# Binder Design Notes: A Minibinder for a Bacterial Phosphotyrosine Protein Phosphatase

The target was a phosphotyrosine protein phosphatase from Gammaproteobacteria.

Target sequence: MTLSLIAGYRPDGEPVMEKINVSPVEPDPATPTTKKVPGAQYRLLNSPAFIRGLAAGDKIRYPAETETGYEILKRSGNLCIRLLRKDNMEEVAQVLTPELELMDGSLDLQSPRLLVYSIHVSIGFQAIEIILDRVTGQFPGTVWYYGNVYNPTDGVTPLDWWQEFLAPV

Starting minibinder: SAKKKLKEKYIAAFLNVPVDAHIYAALQPIFKEALKDDKEAAKEVKKTMKKRIEESDESEEEKEKVREVLESLMKEVEAAQ

Predicted structure:
């Protein structure tokens, strides 16, 4: 099934919506909640193209009374990786998709202008970034960035959620 | 610094973003943050992106939507400097 979530706002305040693929998650009836929380639980099937802070496998509550309209209940450990290009992303995907799939990454979305991948953070930021920097360096006008590593508001403050997936050192 | 390298990456992304109002509007916050501390980069991005919009093969309606988002973004960046 799909949810339609706010990905951003136009200057006049009109919301920019993105449809994401999700599966319903049944609440565990044997585990009482410590707070009354409205909304149903969903697991993302794919990493979003524009919504910030989420990746495939994340569990959310929706609707929720938050700025984003949802609440993150549990992270999967996947990184959301996005690539942008003016056109012809197919030639980039032909190189990049097999390399990321060898590391158990997944292609979530491909269009002429966009690629979205999911890959578990346990692979390591350095290994992932080496591949991304090399491949994007082969194709002029191709850039990549993370969708769920940095604070959705400022884009530069690390969320640091991965430390629990990478501990102990 | 890691923040400086990240902001440089966002600026590079902005210079290469497709001329598409939906994409601009969704990515506006990270572009604003990347440019607010760098007056010279902001001037260069503004000039370059205005040129890219005018040279784009997009419809005049789409170009106008993208111009509106770019103008709003650059006003916020300049006010933050």
């Amino acid at each position: 099934m799909t949810l339609s979530l706010i990905a951003g706002y136009r200057p006049d305040g009109e919301p920019v919506m993105e449809k994401i693929n999700v599966s319903p998650v049944e609440p565990d009836p044997a585990t009482p909640t410590t707070k009354k929380v409205p909304g149903a639980q969903y697991r993302l099937l794919n990493s979003p193209a524009f919504i910030r802070g989420l990746a495939a496998g994340d569990k959310i509550r929706y609707p929720a009374e938050t700025e984003t309209g949802y609440e993150i209940l549990k992270r999967s450990g996947n990184l959301c990786i996005r690539l942008l290009r003016k056109d012809n992303m197919e030639e980039v995907a032909q190189v990049l998709t097999p390399e990321l799939e060898l590391m158990d990454g997944s292609l979530d979305l491909q269009s002429p202008r966009l690629l979205v991948y999911s890959i578990h953070v346990s692979i390591g930021f350095q290994a992932i970034e080496i591949i991304l920097d090399r491949v994007t360096g082969q194709f002029p006008g191709t850039v990549w960035y993370y969708g769920n590593v940095y604070n959705p508001t400022d884009g530069v403050t690390p969320l640091d959620w991965w430390q629990e997936f990478l501990a102990p050192v | 610094s890691a923040k400086k390298k990240l902001k440089e990456k966002y600026i590079a992304a902005f210079l290469n973003v497709p001329v598409d109002a939906h994409i601009y509007a969704a990515l506006q916050p990270i572009f604003k943050e990347a440019l607010k501390d760098d007056k010279e980069a902001a001037k260069e991005v503004k000039k370059t992106m205005k040129k890219r919009i005018e040279e784009s093969d997009e419809s005049e309606e789409e170009k106008e939507k993208v111009r509106e988002v770019l103008e709003s973004l650059m006003k916020e960046v300049e006010a933050a400097q």

All structures and outcomes below are computed estimates of interface quality; none has been tested by experiment.

## L6V

The first design made the mutation L6V in helix 1 of the starting binder, which served as the first template; "the template" always means the best design so far. Within the binder, the L6V change was predicted to decrease its affinity for the target. Leu6 had packed against the target's Tyr150 and Val156, and Val6 still touched both. The binder's Tyr10 and Ile30 even gained contacts, with the target's Tyr145 and Arg52. A likely reason for the loss is that valine is smaller and fills a greasy contact less fully. The template kept Leu6.

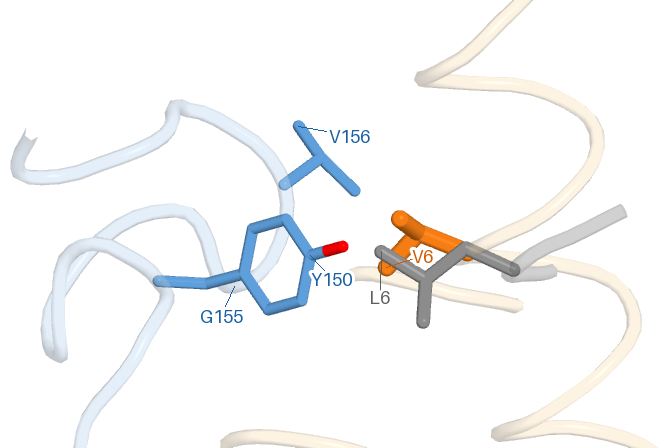
Close-up of L6V, with the old side chain in gray, the new one in orange, and the target's Tyr150, Gly155 and Val156 in blue. These views use one predicted model apiece and draw its polar contacts as dashes; the text counts only contacts that most of the models share.

## E58K

The next design placed E58K in a binder loop. What E58K did to binding, by prediction, was weaken it severely. In the template, Glu58 formed a salt bridge with the target's Arg113. With Lys58 the model no longer gave a trustworthy placement of the binder, so no new contacts could be read. The probable cause is charge: lysine is positive, as is arginine, so an attraction was exchanged for a repulsion. Glu58 stayed.

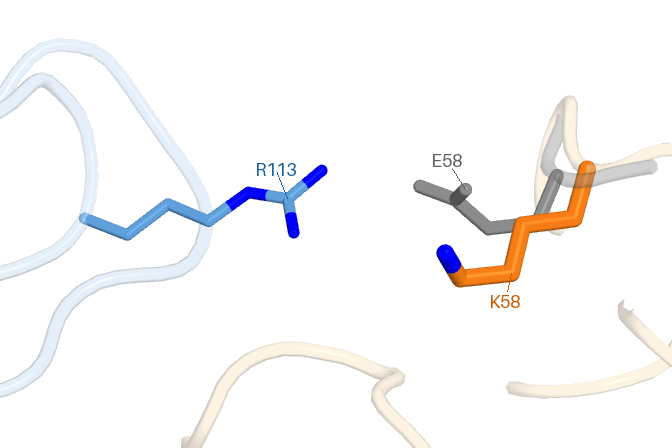
Close-up of E58K, with the variant laid onto the earlier design's pose and the target's Arg113 shown.

## D20Q

This design carried D20Q, in the loop after helix 1. For variant D20Q, the predicted affinity showed a loss. Asp20 had no steady partner on the target in this comparison, and Gln20 only grazed the target's Arg113. Elsewhere, the binder's Arg52 came to rest against the target's Lys86, while the binder's His22 let go of the target's Val16. Glutamine is neutral, so the loss may reflect a missing negative charge near Arg113, though the contacts alone do not settle it. Asp20 was retained.

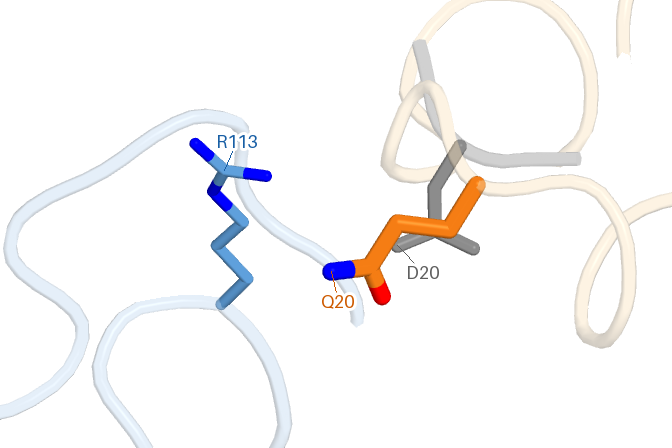
Close-up of D20Q, with the target's Arg113 shown.

## A12V

Here the mutation was A12V, in helix 1. Within the binder, the A12V change was expected to decrease its affinity for the target. Both the old alanine and the new valine made only marginal contact with the target's Val143, and no other contact changed. The interface therefore does not explain the drop. The template still had Ala12.

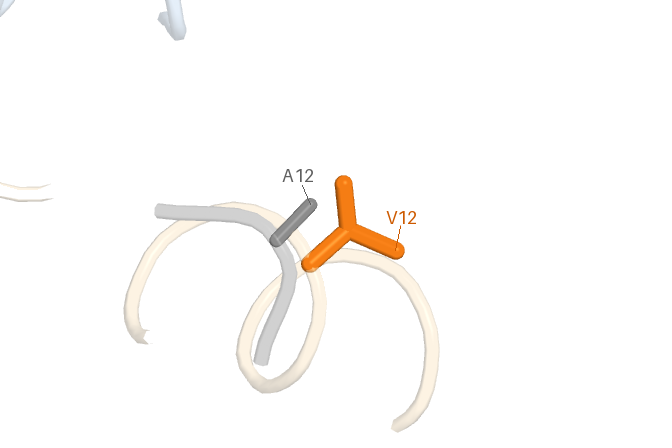
Close-up of A12V, where no target residue lies close enough to be drawn.

## K9Y

The mutation K9Y replaced a helix 1 lysine with an aromatic residue. What K9Y did to binding was, in the prediction, weaken it greatly. Lys9 had lain against the target's Trp144. The model was not sure where the Tyr9 variant would sit, so its contacts cannot be described. An aromatic partner for a tryptophan can sound appealing, but tyrosine lacks lysine's positive charge and flexible chain, and that may be what was missed. Lys9 remained in the template.

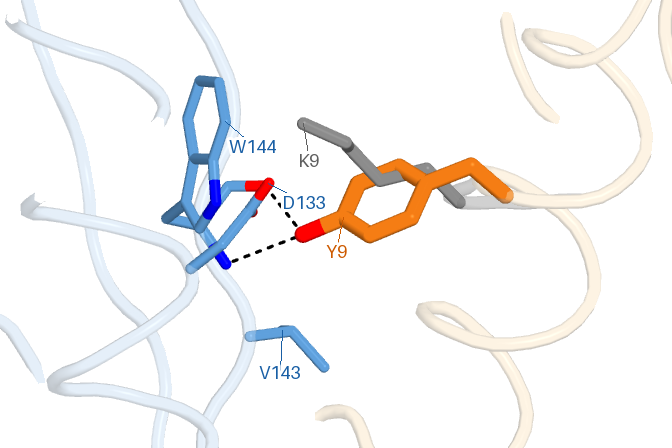
Close-up of K9Y, with the target's Asp133, Val143 and Trp144 shown.

## K9E

A second design at this position tested K9E. For variant K9E, the predicted affinity again showed a large loss. The same packing of Lys9 against the target's Trp144 was at stake, and again the complex was not modelled with confidence. Glutamate is shorter than lysine and has the opposite charge. Since neither tyrosine nor glutamate was tolerated, the site seems to depend on features particular to lysine. The template was unchanged.

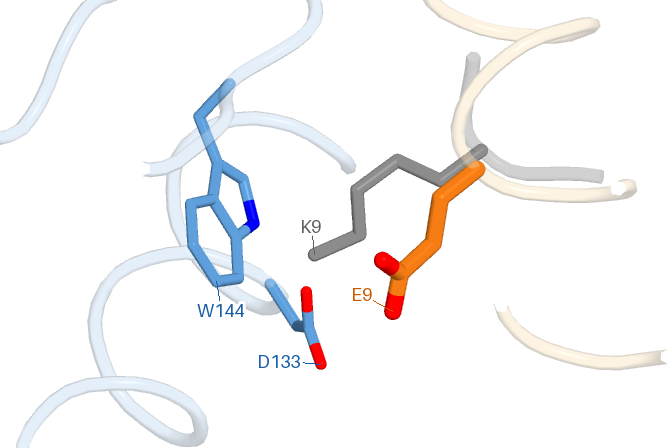
Close-up of K9E, with the variant laid onto the earlier design's pose and the target's Asp133 and Trp144 shown.

## L27R

The design L27R changed a helix 2 residue. Within the binder, the L27R change was predicted to decrease its affinity for the target by a wide margin. Leu27 had packed against the target's Tyr145. Arg27 left the model without a dependable binding pose. Arginine is long and charged, so it was probably a poor substitute for a compact hydrophobic side chain against an aromatic ring. Leu27 was kept.

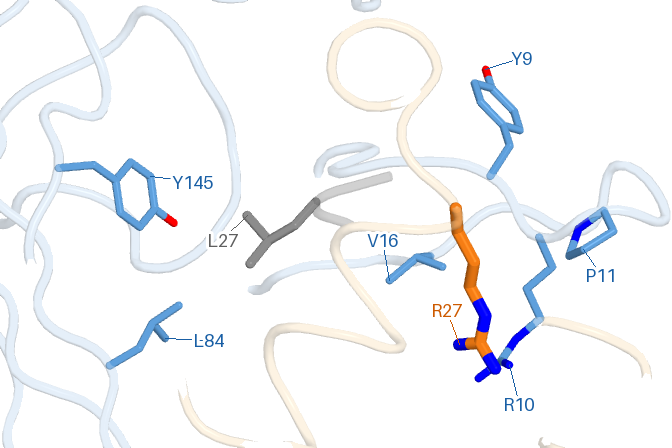
Close-up of L27R, with the variant laid onto the earlier design's pose and the target's Tyr9, Arg10, Pro11, Val16, Leu84 and Tyr145 shown.

## Y10F

The mutation Y10F, in helix 1, removed a single hydroxyl group. What Y10F did to binding was weaken it heavily, according to the model. Tyr10 had both packed against the target's Gly155 and hydrogen-bonded to that residue's backbone. Phe10 keeps the aromatic ring but cannot make the side-chain hydrogen bond, and no reliable complex was predicted. The lost hydrogen bond is the likeliest explanation, because little else about the side chain differed. Tyr10 stayed in the template.

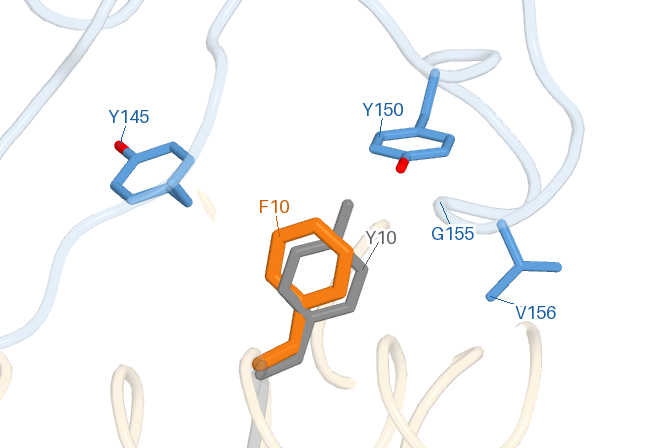
Close-up of Y10F, with the target's Tyr145, Tyr150, Gly155 and Val156 shown.

## L6R

This design returned to position 6 with L6R. For variant L6R, the predicted affinity showed a large loss. Leu6 had sat against the target's Tyr150 and Val156, and the arginine variant had no well-defined predicted pose. A charged side chain would be expected to suit this hydrophobic contact badly. Leu6 was kept once more.

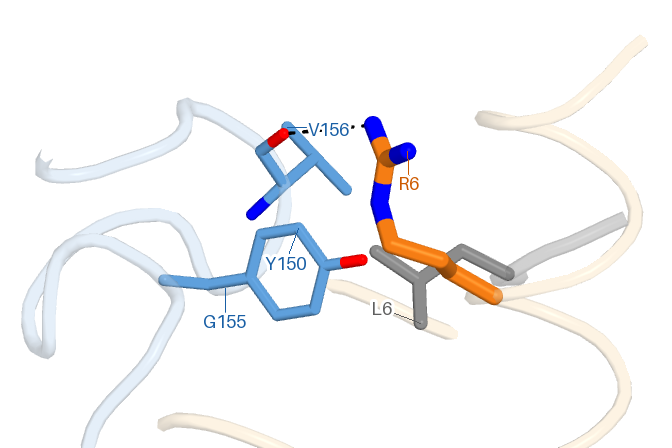
Close-up of L6R, with the target's Tyr150, Gly155 and Val156 shown.

## A26V

The mutation A26V enlarged a small helix 2 residue. Within the binder, the A26V change was predicted to increase its affinity for the target. Ala26 had touched only the target's Phe50; Val26 reached Ala7 and Val16 as well. The binder's Lys3 also gained a contact with the target's Val156, and its Gln28 side chain a hydrogen bond to the backbone of the target's Tyr9. The extra hydrophobic bulk plausibly filled space that alanine had left open. A26V was carried forward in the new template.

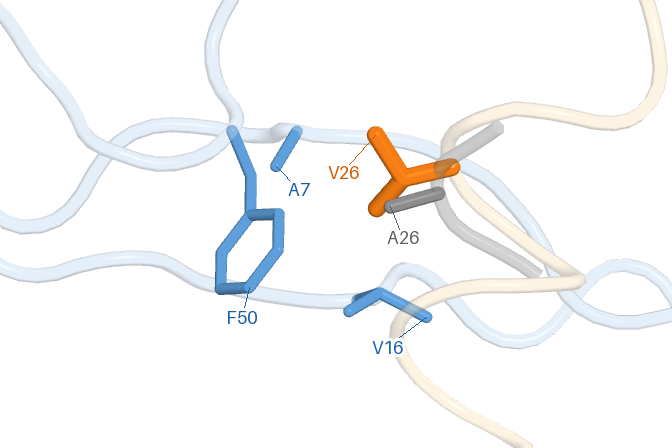
Close-up of A26V, with the target's Ala7, Val16 and Phe50 shown.

## L6A

Made on the template with Val26, the next design was L6A. What L6A did to binding was weaken it strongly, in the model's estimate. Leucine's packing against the target's Tyr150 and Val156 was again the contact at risk, and the alanine variant gave no pose worth interpreting. Alanine is hydrophobic but much smaller, which suggests that position 6 needs size as well as greasiness. Leu6 remained.

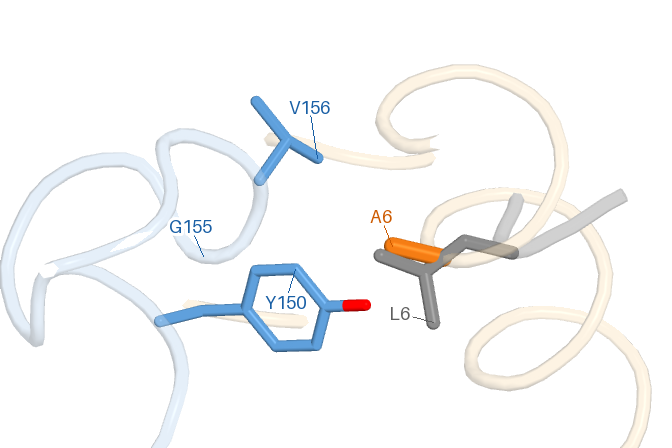
Close-up of L6A, with the target's Tyr150, Gly155 and Val156 shown.

## D20E

The design D20E lengthened an acidic loop residue. For variant D20E, the predicted affinity showed a gain. In this template Asp20 formed a salt bridge with the target's Arg113, and Glu20 formed one too. The binder's His22 lost its contact with the target's Val16, yet the design still ranked higher. Glutamate's extra length may let it meet the arginine more comfortably, though the listed contacts do not prove this. D20E joined A26V in the template.

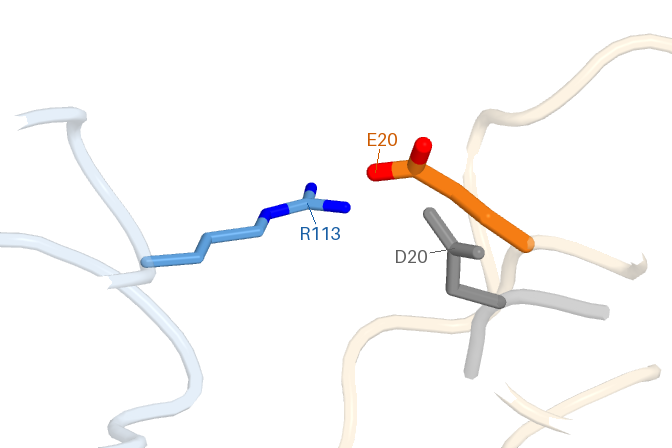
Close-up of D20E, with the target's Arg113 shown.

## E68A

The mutation E68A altered a helix 4 residue at the edge of the interface. Within the binder, the E68A change was predicted to increase its affinity for the target by a large margin. Both Glu68 and Ala68 only brushed the target's Pro11, so the direct contact does not account for the gain. Changes appeared elsewhere: the binder's Lys9 gained packing on the target's Tyr145, its Val17 and Pro18 both met Leu84, and its Arg52 no longer sat near the like-charged Lys86. Removing a negative charge may have helped indirectly, but the route is unclear. E68A was carried forward.

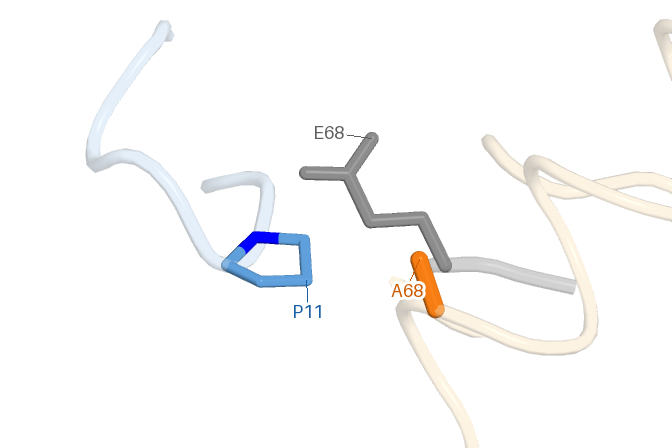
Close-up of E68A, with the target's Pro11 shown.

## I30M

This design introduced I30M in helix 2. What I30M did to binding was leave it about as it was, by prediction. Ile30 had packed against the target's Gly155, whereas Met30 packed against Tyr145. The backbone of the binder's Val26 gained a hydrogen bond to the target's Arg52, and the binder's Pro29 packed on that same arginine. One hydrophobic contact seems to have stood in for another. With no clear advantage, the mutation was not adopted, and Ile30 stayed.

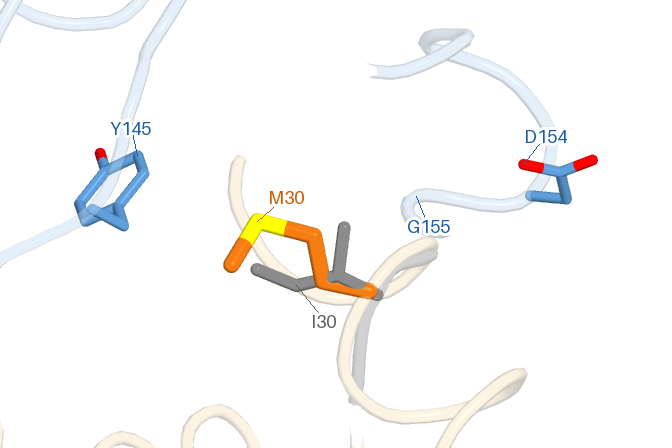
Close-up of I30M, with the target's Tyr145, Asp154 and Gly155 shown.

## V17M

The mutation V17M fell in the loop after helix 1. For variant V17M, the predicted affinity showed a loss. Both Val17 and Met17 packed against the target's Leu84. Around them, however, the binder's Pro18 and Ile23 lost their contacts with Leu84, its Lys9 lost Tyr145, and its Arg52 returned to the neighborhood of the like-charged Lys86. The longer methionine may have disturbed a snug arrangement. Val17 was kept.

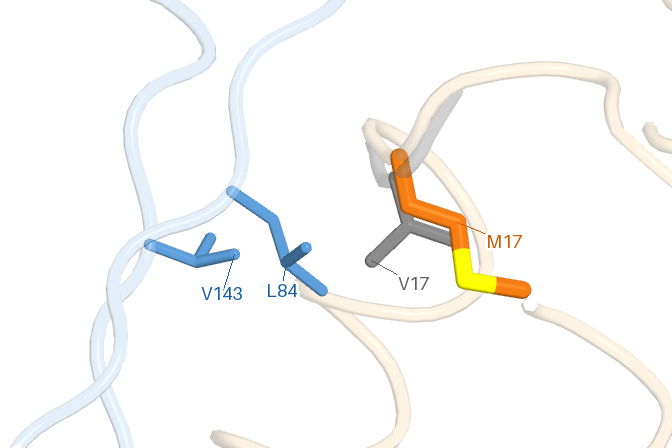
Close-up of V17M, with the target's Leu84 and Val143 shown.

## The final design

The best design overall was the template carrying A26V + D20E + E68A, predicted to be far better than the starting binder.

Final sequence: SAKKKLKEKYIAAFLNVPVEAHIYAVLQPIFKEALKDDKEAAKEVKKTMKKRIEESDESEEEKEKVRAVLESLMKEVEAAQ

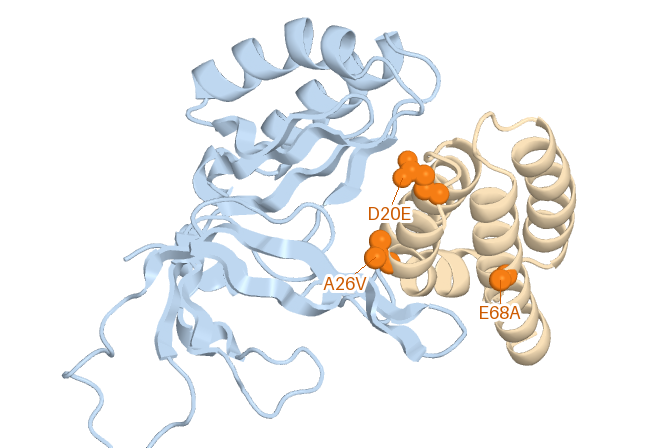
The whole final complex, with the target in pale blue, the binder in pale orange, and the side chains that differ from the start as orange spheres.

## What this target wants from a binder

The predictions favor a hydrophobic core of well-sized side chains. At position 6, facing the target's Tyr150 and Val156, leucine was favored over valine, and alanine and arginine fared far worse. Position 27, against Tyr145, favored leucine over arginine. Position 26 favored valine over alanine near Ala7, Val16 and Phe50. Position 30 accepted isoleucine or methionine about equally, while position 17, beside Leu84, favored valine over methionine. More bulk is thus not always better, and A12V lost ground without a visible cause.

Polar positions were just as demanding. Tyr10 appears to need its hydroxyl for the backbone of Gly155, and Lys9, beside Trp144, was replaced successfully by neither tyrosine nor glutamate. Around the target's Arg113, the predictions favor acidic side chains: glutamate at position 58, and at position 20 glutamate over aspartate, with neutral glutamine worse than aspartate. A positive charge at position 58 is best avoided.

Finally, the large predicted gain from E68A shows that a residue at the rim can matter even when its own contact hardly changes. Alanine was favored there over glutamate, but the reason remains open.